# Side-chain replacements in a nanobody against a carrot HMA domain protein

Target, an HMA domain-containing protein from Daucus carota subsp. sativus: MLALYFNFVFTVLISSDSAQKIELKVNMKCQKCRTEVLKAVTKVPGVDHVSANVENEVVTIIGDVDPVLVTSKVRKAGKRAEIIGVGPARREN

Starting nanobody (VHH): QVQLQESGGGLVQAGDSLRLSCTTSGSSFSLKTMGWFRQAPGEEREFGASIYRSGYPNYADSVKGRFTISRDNAKNTVYLQMNSLKAEDTAVYYCAARRYSFLLRESDVDYWGQGTQVTVSS

Predicted starting complex, target first:
């Protein structure tokens, strides 16, 4: 009983069937650039989670967000940005 | 009440082109993702293509390069241009829409059209 309940809750939390992940390649080589990108992305309505990895220059966005709209916000902040992929997201605790 | 109305289906020969349209009645500004599924006889309905309100498209591998999805938000219409049609493209094509800017998965579709038949003969 308890294990089934726990598995159900865990499944609901990590398998939202509406979640999507947008990955952008963004020219950001420094922490100031990373901060500017994160600031631009977090202003977009519908963003649930954003992370940016300076080493591989990838920004990951999860949320109810049009991929072109979030990319445009990054470009408006003065960065080159290209959509690498749009696919399902799996959210972990 | 939101309704989707497909048009443009019919009988064509292999190698021909065909353009499907799907027009939305009701509040279309809330339909952020629209697209097309298809169902061949005896098969499960499968994803074909989708498009965000911004015009960013997604395609199934089986149609990539041959089909082009587009939308005209002012006319509340989504289009599927189908080129180089093959017999295996024979199916009922369903317009689909959802209210969110998420991937268009069959289980998440908010509104379906009634379908339009496309038949491709040799």
């Amino acid at each position: 009983m308890l294990a089934l309940y726990f598995n159900f809750v865990f499944t609901v939390l990590i398998s939202s069937d509406s979640a999507q992940k947008i990955e952008l390649k963004v020219n950001m080589k420094c922490q100031k650039c990373r901060t500017e990108v994160l600031k631009a992305v977090t202003k977009v309505p519908g963003v649930d989670h954003v992370s940016a990895n300076v080493e591989n220059e990838v920004v990951t966005i999860i949320g109810d967000v049009d991929p072109v709209l979030v990319t445009s916000k990054v470009r408006k902040a003065g960065k080159r940005a290209e959509i690498i992929g749009v696919g399902p997201a799996r959210r972990e605790n | 009440q939101v309704q989707l109305q497909e048009s443009g289906g019919g009988l064509v020969q292999a190698g021909d082109s065909l353009r499907l349209s799907c027009t939305t009645s009701g509040s279309s500004f809330s339909l952020k993702t629209m697209g097309w599924f298809r169902q061949a006889p005896g098969e499960e309905r499968e994803f074909g293509a989708s498009i965000y309100r911004s015009g960013y498209p997604n395609y199934a591998d089986s149609v990539k390069g041959r089909f082009t999805i587009s939308r005209d938000n002012a006319k509340n219409t989504v289009y599927l241009q189908m080129n180089s049609l093959k017999a295996e493209d024979t199916a009922v094509y369903y317009c689909a829409a959802r209210r969110y800017s998420f991937l268009l998965r069959e289980s998440d579709v908010d509104y379906w059209g009634q379908g339009t038949q496309v038949t491709v003969s040799s």

The target site combined acidic Asp64 and Asp66, polar Gln20, and a hydrophobic patch of Pro67, Val68, Ile83 and Val86. The binder reached it through CDR2 and CDR3. Numbering is sequential along each chain, without an antibody scheme. All structures and binding changes here were predicted by computer, not observed. Each candidate was compared with the baseline, the best design up to that point.

## CDR2 and the middle of CDR3

The first candidate changed tyrosine 56 to phenylalanine and serine 107 to glycine. Tyr56, in CDR2, lay against target Val68, Ile83 and Val86, while Ser107, in CDR3, had no lasting contact. This variant was predicted to bind better and became the baseline. Phe56 also reached target Pro67, and binder Ser101 and Phe102 gained hydrogen bonds to Asp64. Dropping a hydroxyl plausibly suited the hydrophobic patch, though neither replacement was tested alone.

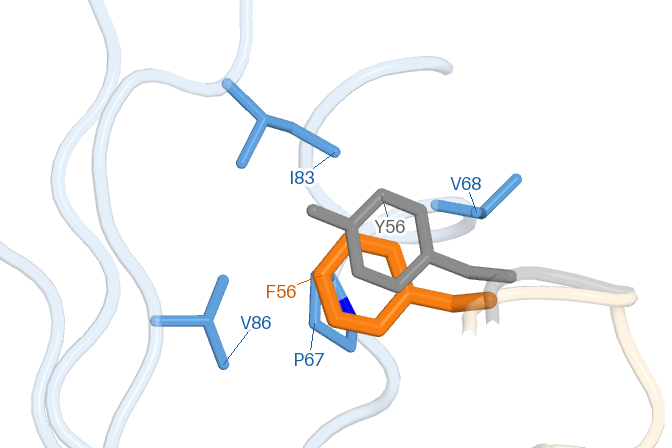
Tyrosine 56 to phenylalanine beside Pro67, Val68, Ile83 and Val86, with the old side chain gray, the new one orange and target residues blue. In every panel, a dashed line is a polar contact in that particular model; only those that persist from model to model count as bonds in the text.

Next came arginine 53 to leucine with serine 101 to asparagine. Arg53, in CDR2, had no stable partner, and Ser101 hydrogen-bonded to target Asp64. My read on the prediction: probably a large loss in affinity. Asn101 bonded to target Asp66 instead, and Leu53 grazed that residue. The binder shifted, losing contacts with target Gln20, Ile83 and Asp64, perhaps to accommodate the longer asparagine.

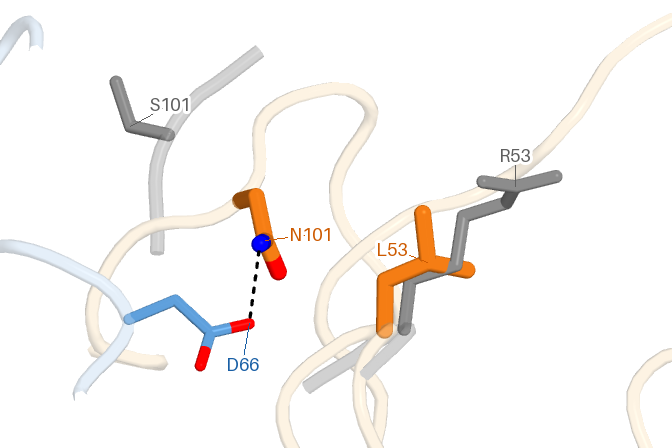
Serine 101 to asparagine and arginine 53 to leucine near target Asp66, with the old binder overlaid on the new pose.

Phenylalanine 56 to isoleucine was paired with phenylalanine 102 to asparagine. Phe56 covered the hydrophobic patch, and Phe102 rested on target Asp64, Val65 and Asp66. Against the baseline, the computed result was far worse. No reliable binding arrangement emerged. Losing either ring's broad surface could have been responsible.

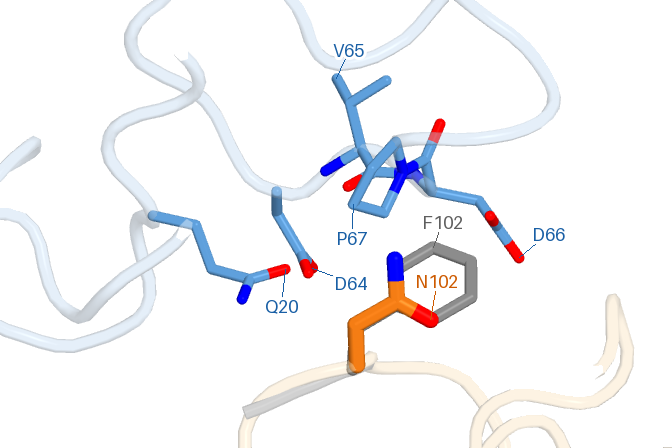
Phenylalanine 102 to asparagine, overlaid on the earlier pose, with target Gln20 and Asp64 to Pro67.

Serine 101 to asparagine was then tried alone, again replacing the hydrogen-bond partner of target Asp64. Under this replacement, predicted affinity fell sharply, and the binder had no dependable placement. Asparagine was therefore enough to do the damage, probably because the position had little room.

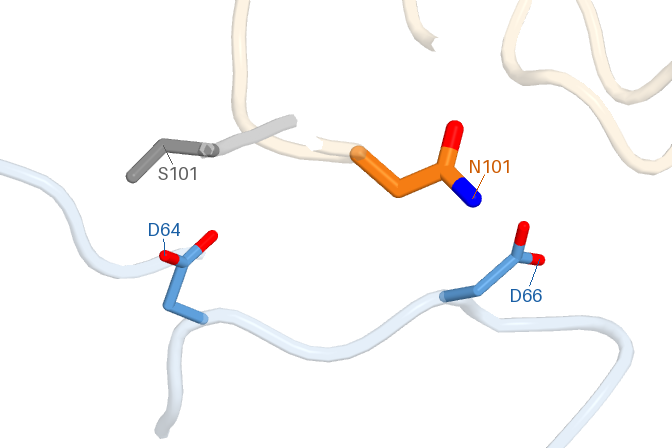
Serine 101 to asparagine, overlaid on the earlier pose, near target Asp64 and Asp66.

Another candidate combined asparagine 58 to glutamate with phenylalanine 102 to serine. Asn58, in CDR2, only brushed target Val86, whereas Phe102 lay along Asp64 to Asp66. The modelled outcome was a steep decline, with no convincing complex. Serine removed the ring and glutamate brought charge toward a hydrophobic residue, so either might have hurt.

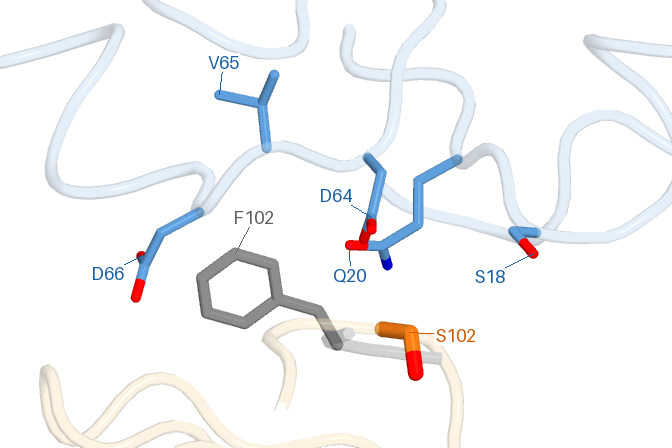
Phenylalanine 102 to serine, overlaid on the earlier pose, with target Ser18, Gln20 and Asp64 to Asp66.

## Around the target's aspartates

Arginine 53 to leucine returned alongside tyrosine 100 to arginine. Arg53 had no regular contact, and Tyr100, in CDR3, just skimmed target Asp64. The pair improved predicted affinity and was carried forward. Arg100 packed against Asp64 and formed a salt bridge with it, while Leu53 merely grazed target Asp66. Binder Ser54 and Ser101 gained backbone hydrogen bonds, although Ser101's earlier bond to Asp64 and some Phe102 contacts disappeared. Charge pairing was the likeliest explanation, but it was not isolated.

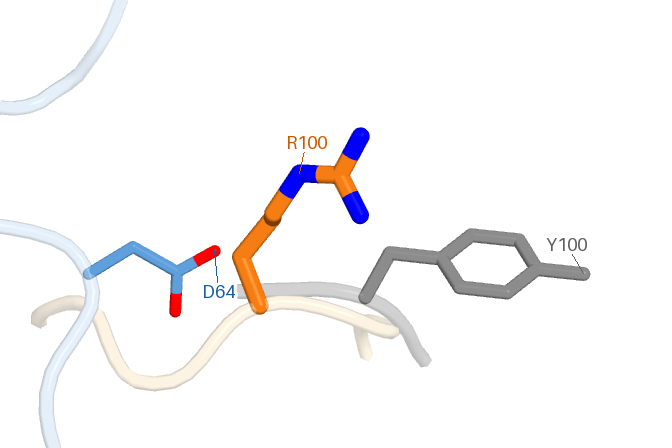
Tyrosine 100 to arginine beside target Asp64.

Tyrosine 52 to glutamate replaced a CDR2 residue that hydrogen-bonded to target Gln20 and pressed against Asp66, Pro67 and Val86. This variant was predicted to be a much worse binder than the baseline and could not be placed reliably. Presumably it missed the ring's packing, and a negative charge near Asp66 may have added repulsion.

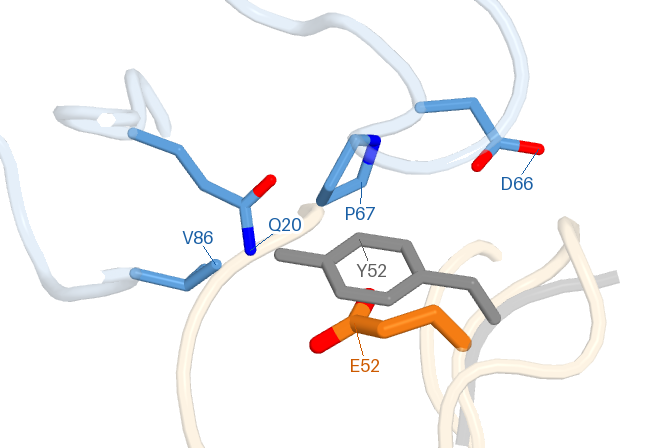
Tyrosine 52 to glutamate among target Gln20, Asp66, Pro67 and Val86.

Serine 54 to arginine came with arginine 98 to phenylalanine. Ser54, in CDR2, bonded to target Asp66 through backbone and side chain and touched Val68. Arg98, in CDR3, formed a salt bridge with target Asp17. I read the prediction as a major loss, and no trustworthy complex appeared. Crowding at position 54 or removal of the salt bridge could explain it.

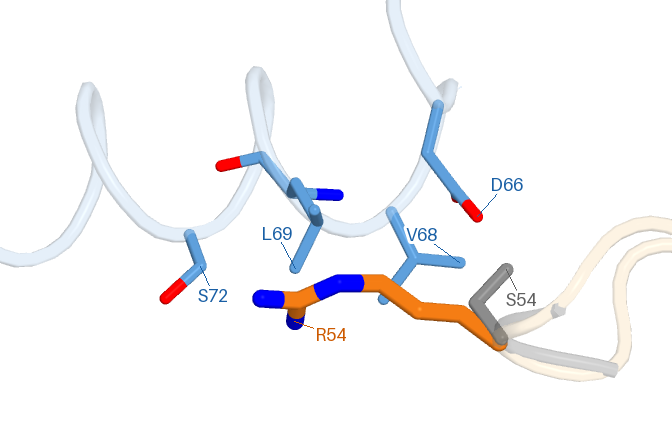
Serine 54 to arginine, overlaid on the earlier pose, with target Asp66, Val68, Leu69 and Ser72.

Tyrosine 52 to proline was combined with phenylalanine 102 to isoleucine. Tyr52 spanned target Gln20, Asp66, Pro67 and Val86, while Phe102 now contacted Asp17, Gln20, Gly63 and Asp64. The computed comparison came out far worse, without a credible binding mode. Both aromatic surfaces were gone, and proline may also have distorted CDR2.

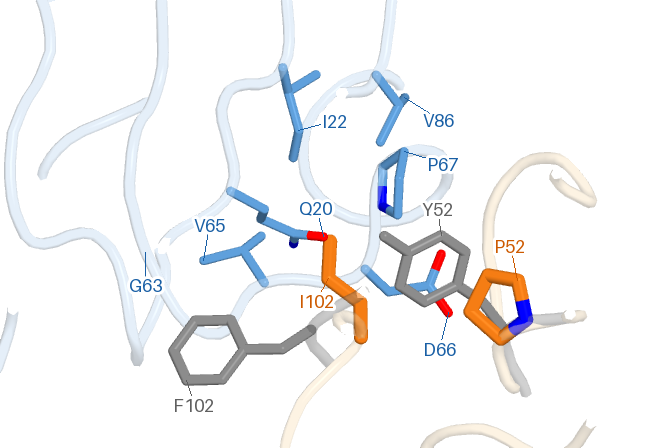
Tyrosine 52 to proline and phenylalanine 102 to isoleucine, overlaid on the earlier pose, with target residues including Gln20, Gly63, Asp66 and Val86.

## The rim and its neighbours

Aspartate 108 to leucine altered a CDR3 residue that lightly touched target Asp17 and Ser18. With this replacement, predicted affinity went down. Leu108 still brushed Ser18, and binder Ser101 and Phe102 even added packing, so the contacts did not explain the loss.

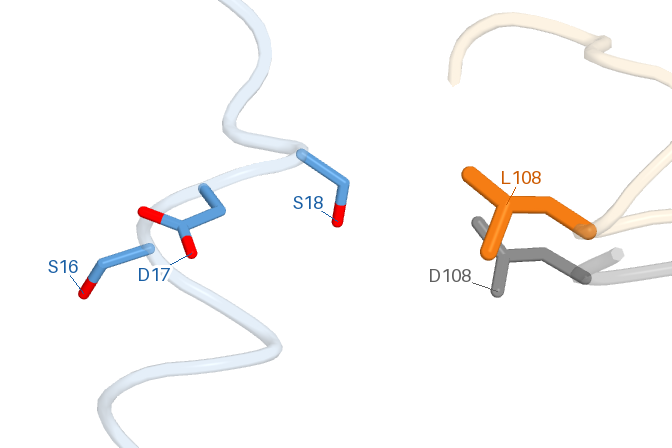
Aspartate 108 to leucine near target Ser16, Asp17 and Ser18.

Leucine 53 to lysine changed a side chain that only grazed target Asp66. The modelled outcome was essentially no change, and leucine stayed. Lys53 made the same glancing contact without a salt bridge, while binder Ser101 added packing on Asp66. Position 53 seemed too peripheral for charge to matter.

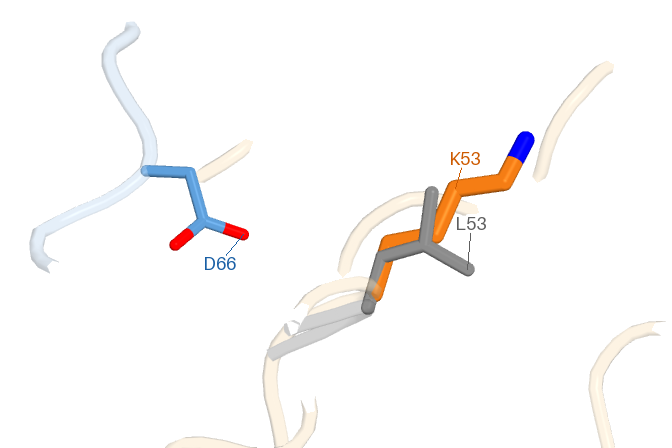
Leucine 53 to lysine near target Asp66.

Leucine 53 to proline was tried with serine 101 to threonine. Leu53 skimmed target Asp66, and Ser101 touched Val65 and made backbone bonds to Gln20 and Asp64. Together they greatly weakened predicted affinity. Pro53 still skimmed Asp66. Thr101 packed on Asp66 but lost the Gln20 bond, and binder Arg105 came close to the like-charged target Arg90. Threonine's branch may have displaced CDR3, although proline could have contributed.

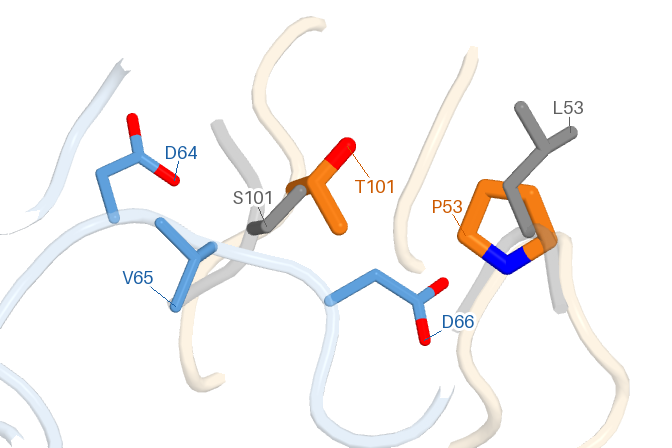
Serine 101 to threonine and leucine 53 to proline beside target Asp64, Val65 and Asp66.

The next candidate carried lysine 32 to leucine and arginine 100 to tyrosine. Lys32, in CDR1, had no consistent contact, while Arg100 held the salt bridge to target Asp64. The variant was predicted to bind far worse, and its placement was uncertain. Losing the bridge probably mattered, but earlier designs had docked with Tyr100, so Leu32 may have shared the blame.

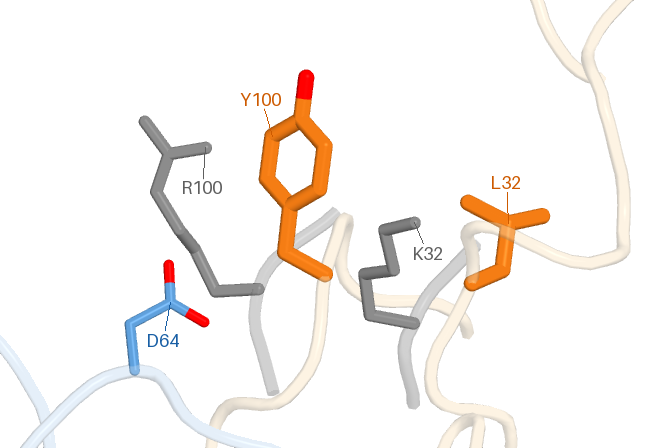
Arginine 100 to tyrosine, in a variant also carrying lysine 32 to leucine, overlaid on the earlier pose near target Asp64.

## Both loops along target Asp64 to Val68, and Val86

Serine 54 to proline replaced the residue that touched target Val68 and bonded to Asp66 through backbone and side chain. My reading of the model: a large drop in affinity, with no settled pose. Proline has neither a backbone NH nor a hydroxyl, so it presumably could not hold Asp66.

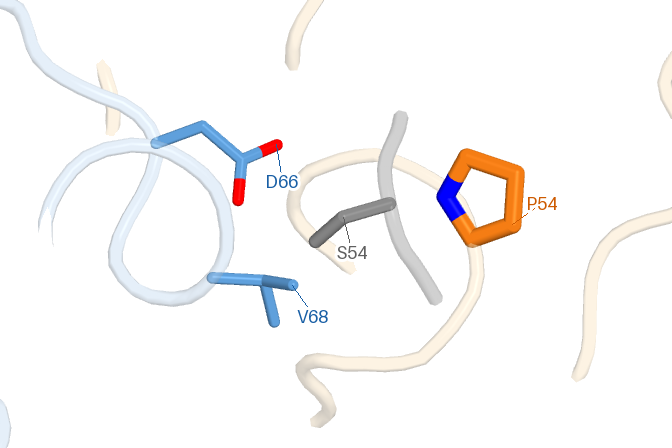
Serine 54 to proline, overlaid on the earlier pose, beside target Asp66 and Val68.

Tyrosine 52 to lysine was joined by serine 54 to tyrosine. Both original residues contacted target Asp66, and Tyr52 also bonded to Gln20. Relative to the baseline, the prediction was much worse, and no reliable complex formed. A nearby positive charge apparently could not offset losing the ring at 52, adding bulk at 54, or both.

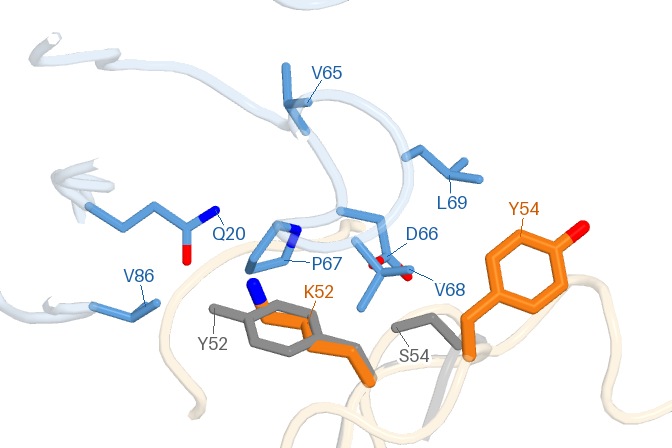
Tyrosine 52 to lysine and serine 54 to tyrosine, overlaid on the earlier pose, with target Gln20, Val65 to Leu69 and Val86.

Serine 101 to tyrosine accompanied aspartate 108 to glutamine. Ser101 touched target Val65 and made backbone bonds to Gln20 and Asp64, while Asp108 brushed Asp17 and Ser18. Computed affinity moved far downward. Tyr101 kept those bonds and packed more widely, and Gln108 still brushed Ser18. However, binder Tyr52, Phe102 and Leu103 each lost a contact, including Leu103's backbone bond to target Gln20. The ring may have pushed its neighbours away, though the two replacements were not separated.

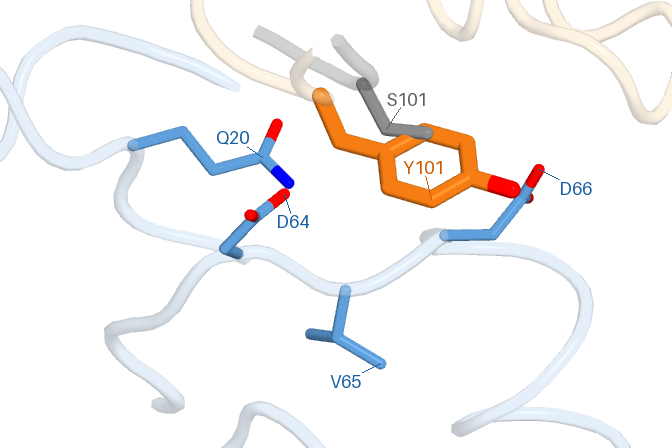
Serine 101 to tyrosine among target Gln20, Asp64, Val65 and Asp66.

Serine 54 to lysine was paired with phenylalanine 102 to tyrosine. Ser54 held target Asp66, and Phe102 sat against Asp17, Gln20, Gly63 and Asp64. The predicted outcome was a severe decline, with no dependable pose. Lysine gave up serine's compact hydrogen bonding, so this result could not show whether Tyr102 alone would be tolerated.

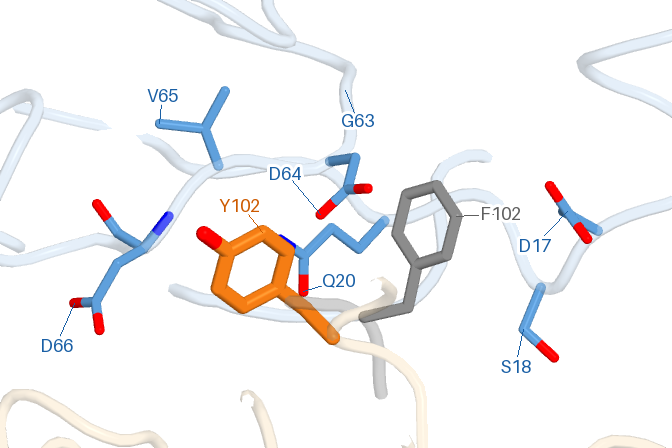
Phenylalanine 102 to tyrosine, overlaid on the earlier pose, with target Asp17, Ser18, Gln20 and Gly63 to Asp66.

Asparagine 58 to isoleucine changed the CDR2 residue that only just reached target Val86. It improved predicted affinity and became the baseline. Ile58 packed properly against Val86, probably extending the hydrophobic contact made by nearby binder Phe56.

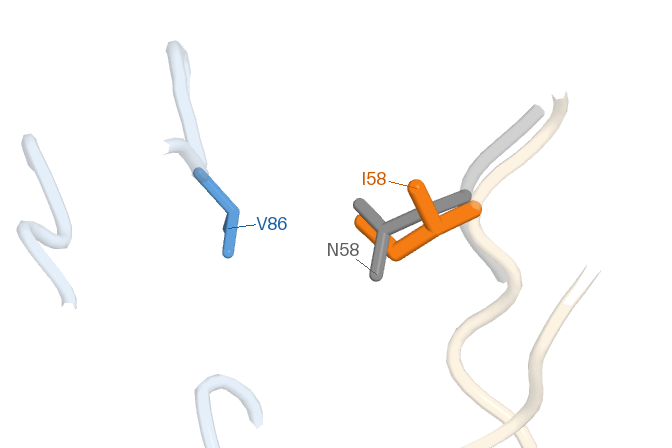
Asparagine 58 to isoleucine beside target Val86.

## The interface as a whole

That candidate was the best overall, carrying Leu53, Phe56, Ile58, Arg100 and Gly107. It was predicted to bind far better than the start, with a confidently modelled interface.

Final sequence: QVQLQESGGGLVQAGDSLRLSCTTSGSSFSLKTMGWFRQAPGEEREFGASIYLSGFPIYADSVKGRFTISRDNAKNTVYLQMNSLKAEDTAVYYCAARRRSFLLREGDVDYWGQGTQVTVSS

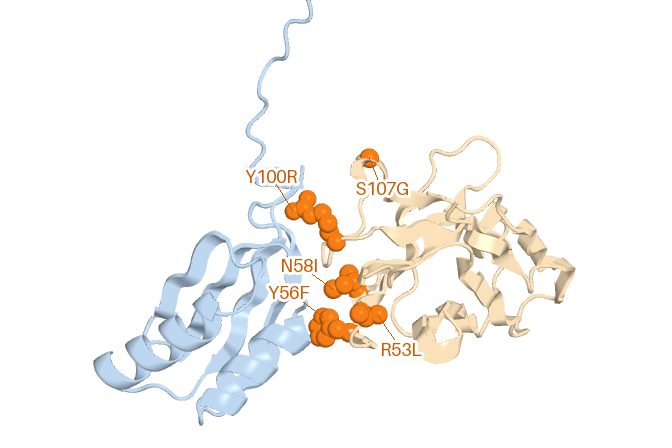
The final complex, with the target pale blue, the binder pale orange and side chains that differ from the start as orange spheres.

The predictions favored hydrophobic side chains at binder positions 56 and 58, over the target's Pro67, Val68, Ile83 and Val86, and arginine at 100, facing Asp64. They favored keeping Tyr52 against target Gln20 and Pro67, and Phe102 against Gln20, Gly63 and Asp64, although Phe102 was never replaced alone. Small serines suited binder positions 54 and 101, where the backbone bonded closely to the target. Binder Leu103 and Arg105 also made contacts but went untested, while position 53 accepted leucine or lysine about equally.

The modelled results argued against enlarging either serine, putting proline at 54, removing the central aromatic rings or replacing Asp108 with leucine. Positive charge was no general answer to this acidic site, and accompanied a predicted gain only where it formed a salt bridge.